# Exploring a nanobody's interface with a fungal DRBM protein

The target is a DRBM domain-containing protein from Rhizoctonia solani.

Target sequence: MSTNFSVNPDDFVMKLNNLLQAKGKLNTLSWRETSSGPAHGPEWTISAYINNQEYGYGTHRTKQGARHQAARMALDQLALLDSIDEDDLQEFD

Starting nanobody, numbered sequentially along the chain: QLQLVESGGGLVQAGGSMRLSCAASRNISKYVVGWHRQAPGKQRELVAKIWLVLKNYADSVKGRFTISRDNTKNTVYLQMNSLKVEDTAVYYCAARGPGESDLYWGQGTQVTVSS

This is the structural model for those sequences.
């Protein structure tokens, strides 16, 4: 790891935090986690909520992996919402 | 095993409104849930789908139909406005869980739009 702060291009948790901070919505982000599955190999599911709506989730053997996947999914949801106002959302122009 | 039960169908005049409900036997908040319809002699077609905060609609219903969900009730809705005779069909709820390719299907509810 470098001696300076470096941005991993795939650090989706950092990217999500930065995006929401830029939008003034970081304080609406929360994470919820559960574990499930067989005793010999439990899985963690972590969900990212923004304004009490689920924007992403991830399931992985580790909490870190699950949070990473949840953040990636939330970024995809946010990007698609921004890009699809005209085509894929309900329109009344 | 996930069970889906559609309700709310019936007879309605053209230009009218109707809301369909799809009640799930367990939590489907992470599922992709869709409404499909099949008119007599036609292939079943996707009408609307919802996944997390994203919604998508067939061109023929955009601006008239709205899909929504209430995760506290494990229920997905289809609000149908400005109904046309060509919207007459059996409407099916379908859902797909995370990491799965197969759909669970309900048994359908008939919507008949009279002129």
């Amino acid at each position: 790891m470098s001696t300076n702060f470096s941005v991993n291009p795939d650090d989706f948790v950092m990217k999500l935090n930065n995006l929401l901070q830029a939008k003034g919505k970081l304080n609406t982000l929360s994470w919820r986690e559960t574990s499930s599955g067989p005793a010999h190999g439990p899985e963690w599911t972590i969900s990212a909520y923004i304004n009490n709506q689920e924007y992403g989730y991830g399931t992985h053997r580790t909490k870190q992996g699950a949070r990473h996947q949840a953040a990636r999914m939330a970024l995809d949801q946010l990007a698609l919402l921004d890009s699809i106002d005209e085509d894929d959302l309900q329109e009344f122009d | 095993q996930l069970q889906l039960v559609e309700s709310g169908g019936g007879l309605v005049q053209a230009g009218g409104s109707m809301r369909l409900s799809c009640a799930a036997s367990r939590n489907i908040s992470k599922y992709v849930v869709g409404w499909h319809r099949q008119a007599p002699g036609k292939q079943r077609e996707l009408v609307a789908k919802i996944w997390l905060v994203l919604k998508n609609y067939a061109d023929s219903v955009k601006g008239r139909f709205t899909i929504s969900r209430d995760n506290t009730k494990n229920t997905v809705y289809l609000q149908m406005n400005s109904l046309k005779v060509e919207d007459t069909a059996v409407y099916y709820c379908a859902a797909r869980g995370p990491g799965e390719s197969d759909l669970y299907w309900g048994q359908g509810t008939q919507v008949t739009v009279s002129s």

Every structure and binding outcome here comes from prediction, and none has been measured.

## CDR1 and CDR2 along the target's strand and helix

What happens when the binder takes K30Y, K55R and Y57K together? The result is a large predicted loss, and the candidate cannot be placed reliably on the target. In the starting design, CDR1 residue K30 forms a salt bridge with target E54 and lies against target Y57, while the two replaced CDR2 residues make no steady contact. Losing the charge pair may matter, but the three effects cannot be separated.

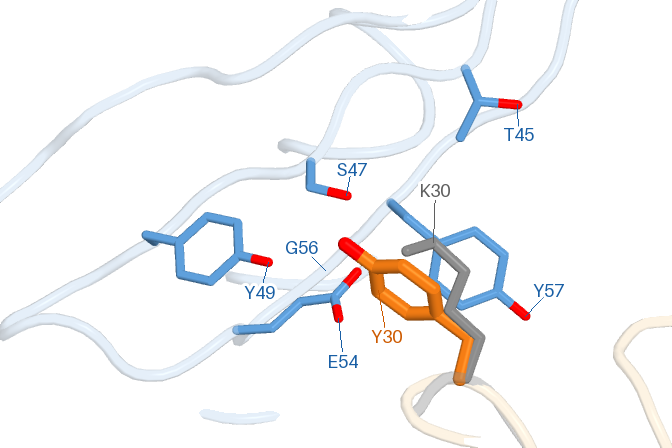
K30Y overlaid on the earlier pose, with the old side chain gray, the new one orange and target residues, including E54 and Y57, blue. Only one of the repeated predictions is pictured each time, with dashes for its possible hydrogen bonds; the text counts only contacts that most of the models share.

How does W51F in CDR2 fare? It is far inferior to the starting design by the score. Binder W51 rests against M73 on the target's helix, and with the smaller phenylalanine no dependable binding mode emerges. In this background, the larger ring may be needed to seat the loop.

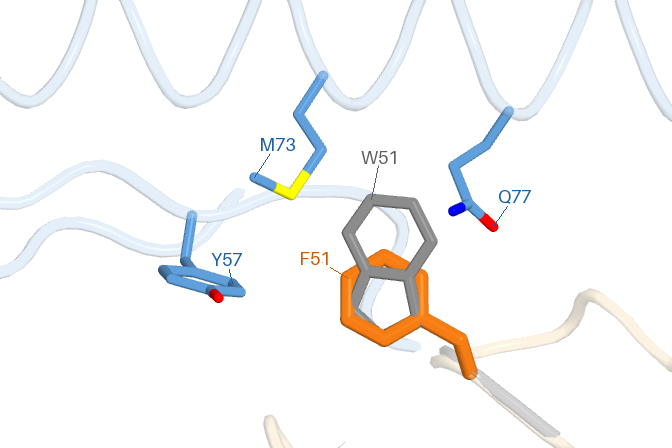
W51F overlaid on the earlier pose, near target Y57, M73 and Q77.

What about K30H alone? This replacement is predicted to be beneficial, and the candidate becomes the running best. Histidine trades the salt bridge with target E54 for a hydrogen bond and stays against target Y57. A compact polar ring plausibly suits this pair of acidic and aromatic strand residues better than a flexible lysine.

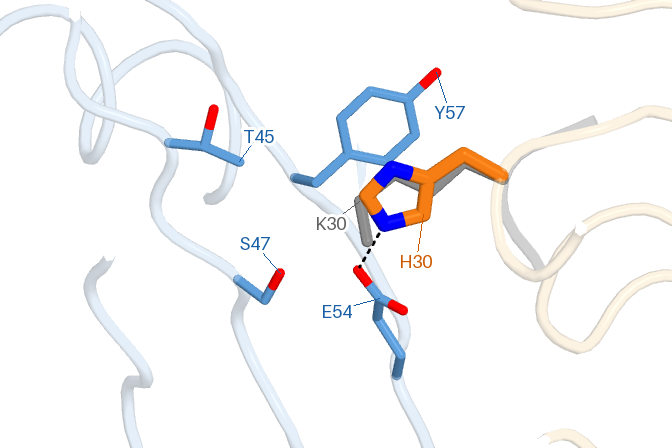
K30H beside target E54 and Y57.

With that histidine in place, what do H30V, L52S and L54Y do? They bring a large predicted loss, with no trustworthy placement. Valine cannot supply the side-chain hydrogen bond to target E54, and serine offers little of the surface that L52 lays against target E54, Y57, M73 and Q77. Tyrosine adds bulk where L54 meets target Q77, L80, L81 and F92. Any of these could be responsible.

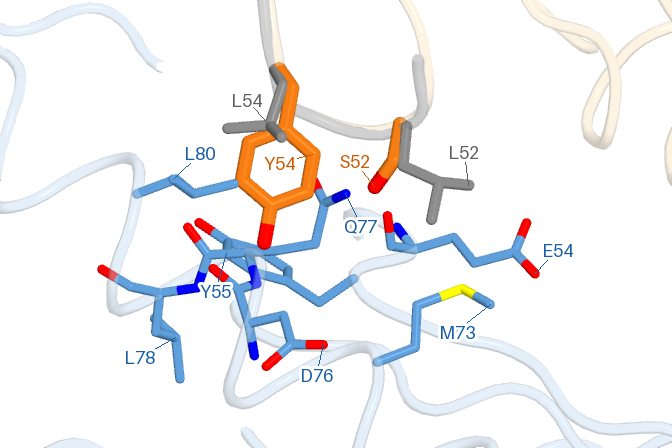
L54Y and L52S overlaid on the earlier pose, near target E54, M73, Q77 and L80.

Where do V32N, L54V and G97E, one in each CDR, lead? They give a predicted gain, and all three are carried forward. Binder V54 keeps leucine's contacts with target Q77, L80 and L81 and adds a backbone hydrogen bond to Q77, while binder W51 now reaches target Y57.

Binder positions 32 and 54 both let go of target F92, R96 leaves target D93, and position 97 has no steady partner before or after. The shorter valine may let CDR2 settle closer to the helix, though it cannot take the credit alone.

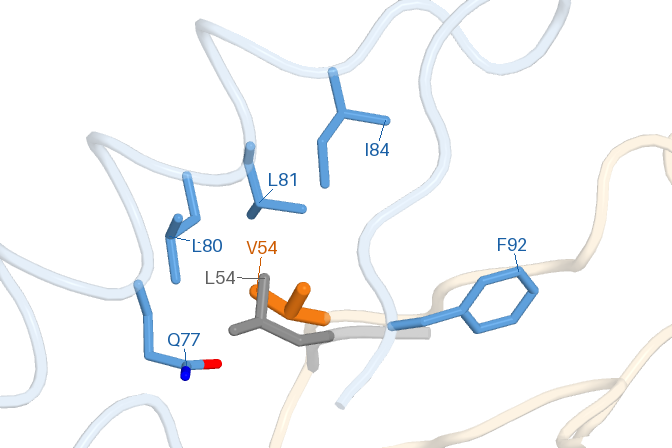
L54V among target Q77, L80, L81 and F92.

## The middle of CDR2

What does V53E do to the new running best? It is predicted to be strongly deleterious, leaving the binder's position uncertain. V53 spans target Q53 and Y55 on the strand and Q77 and L81 on the helix, with a backbone hydrogen bond to Q77. Putting a charge into that partly hydrophobic space is probably costly.

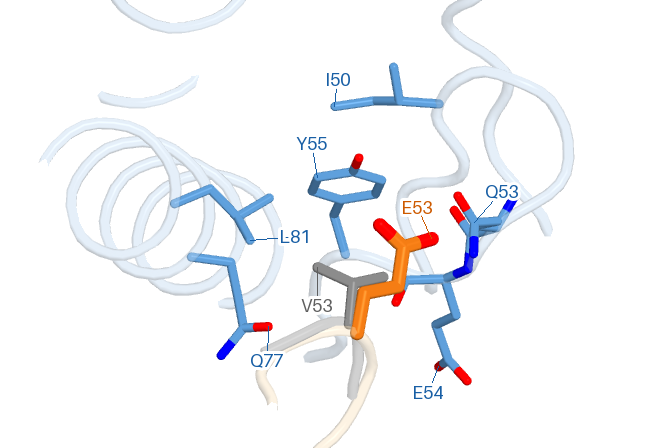
V53E overlaid on the earlier pose, near target Q53, Y55, Q77 and L81.

How do V53N, V54W and K55S compare? The candidate is far inferior by the score and finds no convincing fit. Both valines lie against target Q77 and L81, so a polar amide and a bulky indole may disrupt the same patch. Binder K55 only grazes target I84, although its share of the loss is unknown.

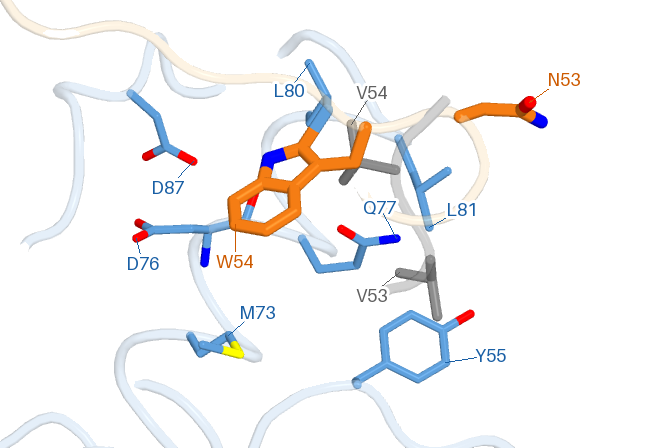
V54W and V53N near target Y55, Q77, L80 and L81.

And L52Y by itself? A large predicted loss follows, with no reliable model of the complex. Leucine fits between target E54 and Y57 on one side and M73 and Q77 on the other. Tyrosine may be too long and rigid for that gap.

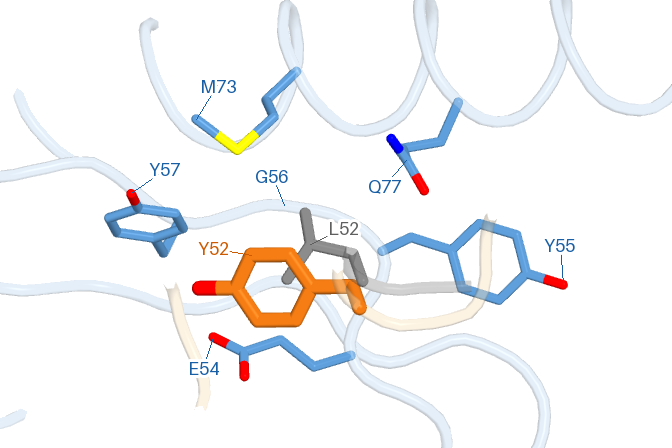
L52Y overlaid on the earlier pose, near target E54, Y57, M73 and Q77.

What does W51F do now that the binder carries H30, N32, V54 and E97? Here it is predicted to be beneficial, and it joins the running best. Phenylalanine retains tryptophan's contacts with target Y57 and M73. Meanwhile, binder H30 gains a backbone hydrogen bond to target Y57, and binder K49 meets target L89.

The same replacement is strongly deleterious in the starting design, so ring size alone cannot explain either result. The intervening replacements may seat the loops so that a smaller ring allows a closer fit.

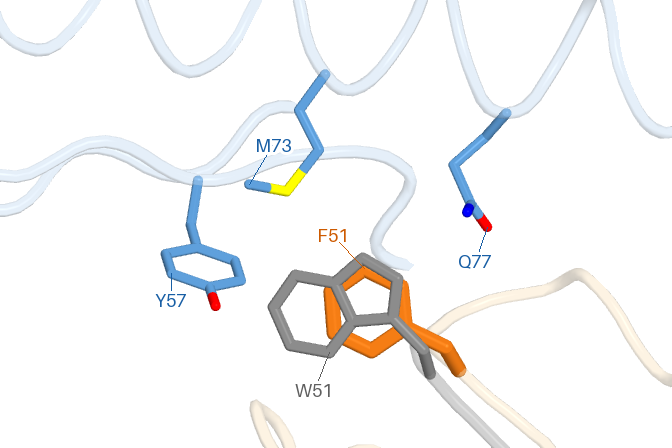
W51F beside target Y57, M73 and Q77.

Next door, what is the effect of L52G? It is far inferior to the running best by the score, and no clear binding mode remains. Glycine removes the side chain that touches target E54, Y57, M73 and Q77, and it probably loosens the loop. Together with the tyrosine result, this suggests a site that needs filling but has limited room.

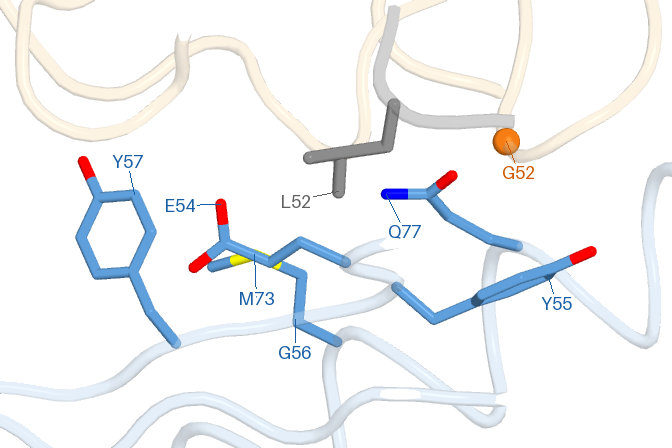
L52G near target E54, Y57, M73 and Q77.

## The target's tail and the flanks of the site

How does the complex respond to G34D in CDR1? The prediction is a large loss, with the binder in a different pose. G34 has only a glancing contact with F92 in the target's C-terminal tail, and aspartate finds no steady partner. The contacts explain little, though an added negative charge may sit poorly near this acidic tail.

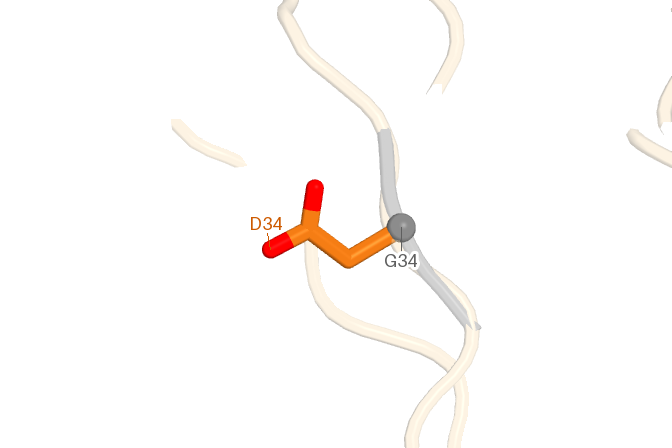
G34D, with the old binder overlaid on the new pose and no target residue close enough to draw.

What comes of combining S29H, V54L and L103P? The set is predicted to be strongly deleterious. Binder position 29 skims target E54 either way. Leucine at 54 keeps the helix contacts but lacks the backbone hydrogen bond to target Q77, and proline in CDR3 gives up L103's contact with target F92.

Binder H36 and L46 also lose target F92, and H30 loses its backbone hydrogen bond to target Y57. The weakening appears to spread across the interface, with no single replacement isolated as its cause.

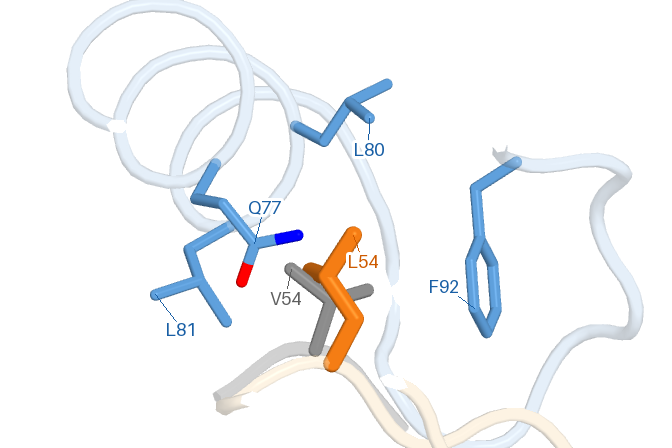
V54L beside target Q77, L80, L81 and F92.

What if the binder takes H30L? This gives a large predicted loss and an unresolved placement. Histidine hydrogen-bonds to target E54 while lying against target Y57. Leucine offers comparable bulk but no polar group, which suggests that filling the space is not enough.

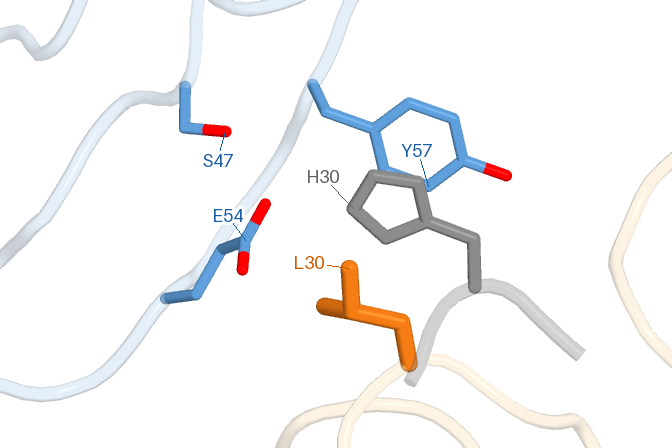
H30L near target S47, E54 and Y57.

How does K49L, at the start of CDR2, turn out? By the score it is far inferior. Lysine lies along target L89 and F92 in the tail, whereas leucine meets target L80 on the helix in a shifted pose. In the binder's framework, H36 loses target F92 and L46 loses target L89, so K49 may help hold the tail against that surface.

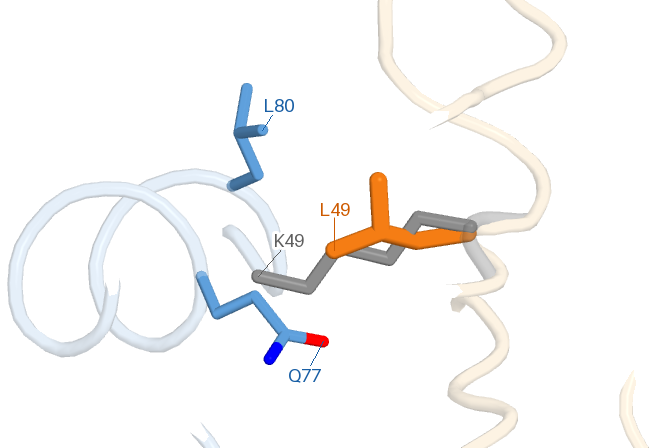
K49L near target Q77 and L80, with the old binder overlaid on the new pose.

What is the net effect of S29R, L52I and A94I? It is a predicted loss, though a less severe one. R29 turns a faint contact with target E54 into a salt bridge, I94 sits more fully against target F92, and binder K49 gains a hydrogen bond to the backbone of target E91.

However, I52 exchanges target E54 for Y55, binder F51 loses target Y57, and binder H36 loses target F92. The new interactions apparently do not make up for the disturbed packing.

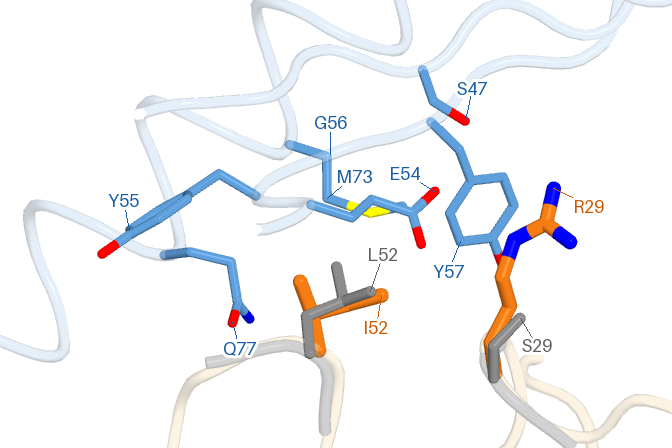
L52I and S29R near target E54, Y55, Y57, M73 and Q77.

Where does K49V rank? It is predicted to be strongly deleterious, and the binder has no well-defined position. Valine is probably too short to replace lysine along target L89 and F92. Like leucine, it also removes a positive charge near the acidic tail, so reach and charge may both count.

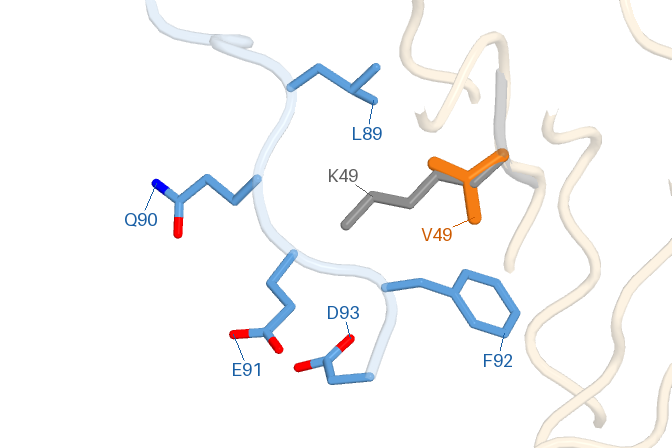
K49V overlaid on the earlier pose, near target L89, E91, F92 and D93.

## Around the target's E54 and Y57

What does H30I bring? It brings a large predicted loss, without a credible docked arrangement. Isoleucine, like leucine, cannot reproduce histidine's side-chain hydrogen bond to target E54 or offer a flat ring to target Y57. Either shortcoming could explain both results.

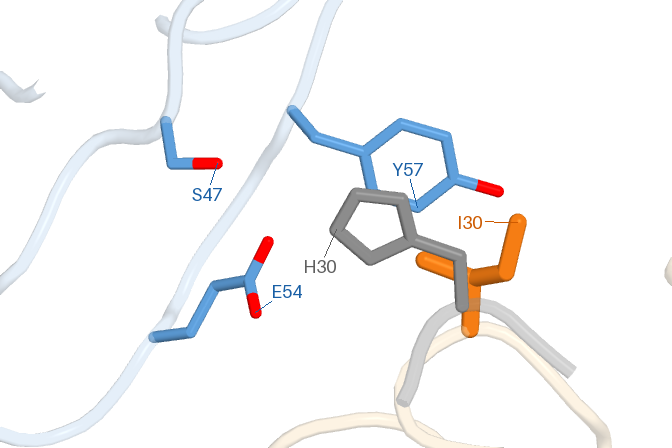
H30I near target S47, E54 and Y57.

How do H30L, L52K and V53Q perform together? This candidate is far inferior by the score, and its placement is unreliable. H30L, already deleterious alone, removes the hydrogen bond to target E54. The other two put charged or polar groups where hydrophobic side chains meet target M73 and L81, which may add to the cost.

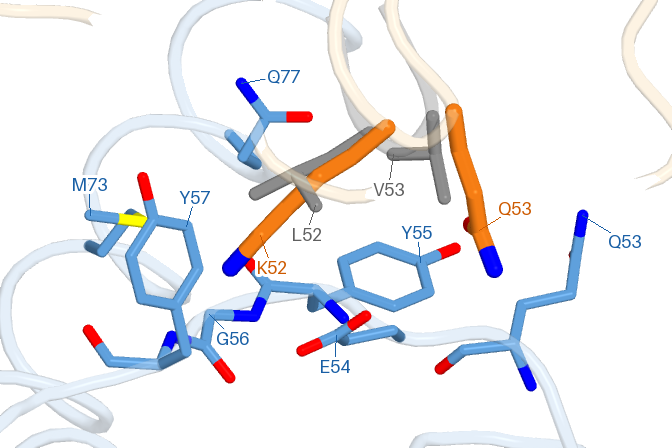
L52K and V53Q overlaid on the earlier pose, near target Y55, Y57, M73 and Q77.

## The whole interface

The best design overall carries K30H, V32N, W51F, L54V and G97E. It is far superior to the start by the score, and its interface is predicted with confidence.

Final sequence: QLQLVESGGGLVQAGGSMRLSCAASRNISHYNVGWHRQAPGKQRELVAKIFLVVKNYADSVKGRFTISRDNTKNTVYLQMNSLKVEDTAVYYCAAREPGESDLYWGQGTQVTVSS

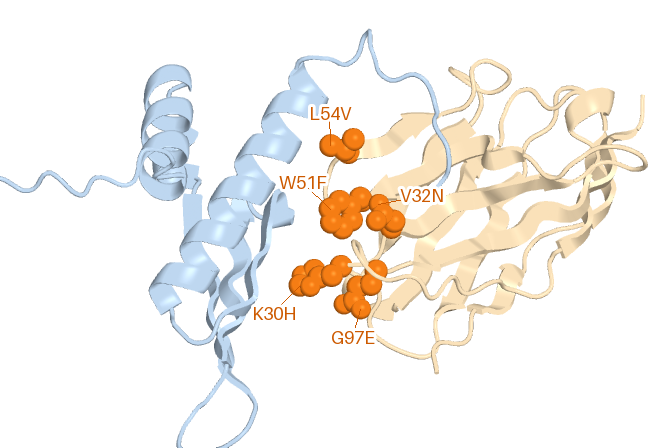
The final complex, with the target pale blue, the binder pale orange and side chains that differ from the start as orange spheres.

The predictions favor a hydrophobic CDR2 of moderate bulk between the target's strand and helix. Binder L52 fills the space by target Y57 and M73, while V53 and V54 lie against the helix and make backbone hydrogen bonds to target Q77. Binder position 51 carries an aromatic ring, with phenylalanine preferred only in the later background.

On the flanks, they favor histidine at binder position 30, where it serves both target E54 and Y57, and a long, positively charged lysine at 49 against target L89 and F92. Binder N32, H36, L46 and L103 also surround F92 in the final model, while K62 pairs with target D87 and R96 touches target D93.

The predictions argue against giving the binder aliphatic residues at 30 or 49, an acid at 34 or 53, or either glycine or tyrosine at 52. Added contacts are no guarantee of a predicted gain when the existing packing is disturbed.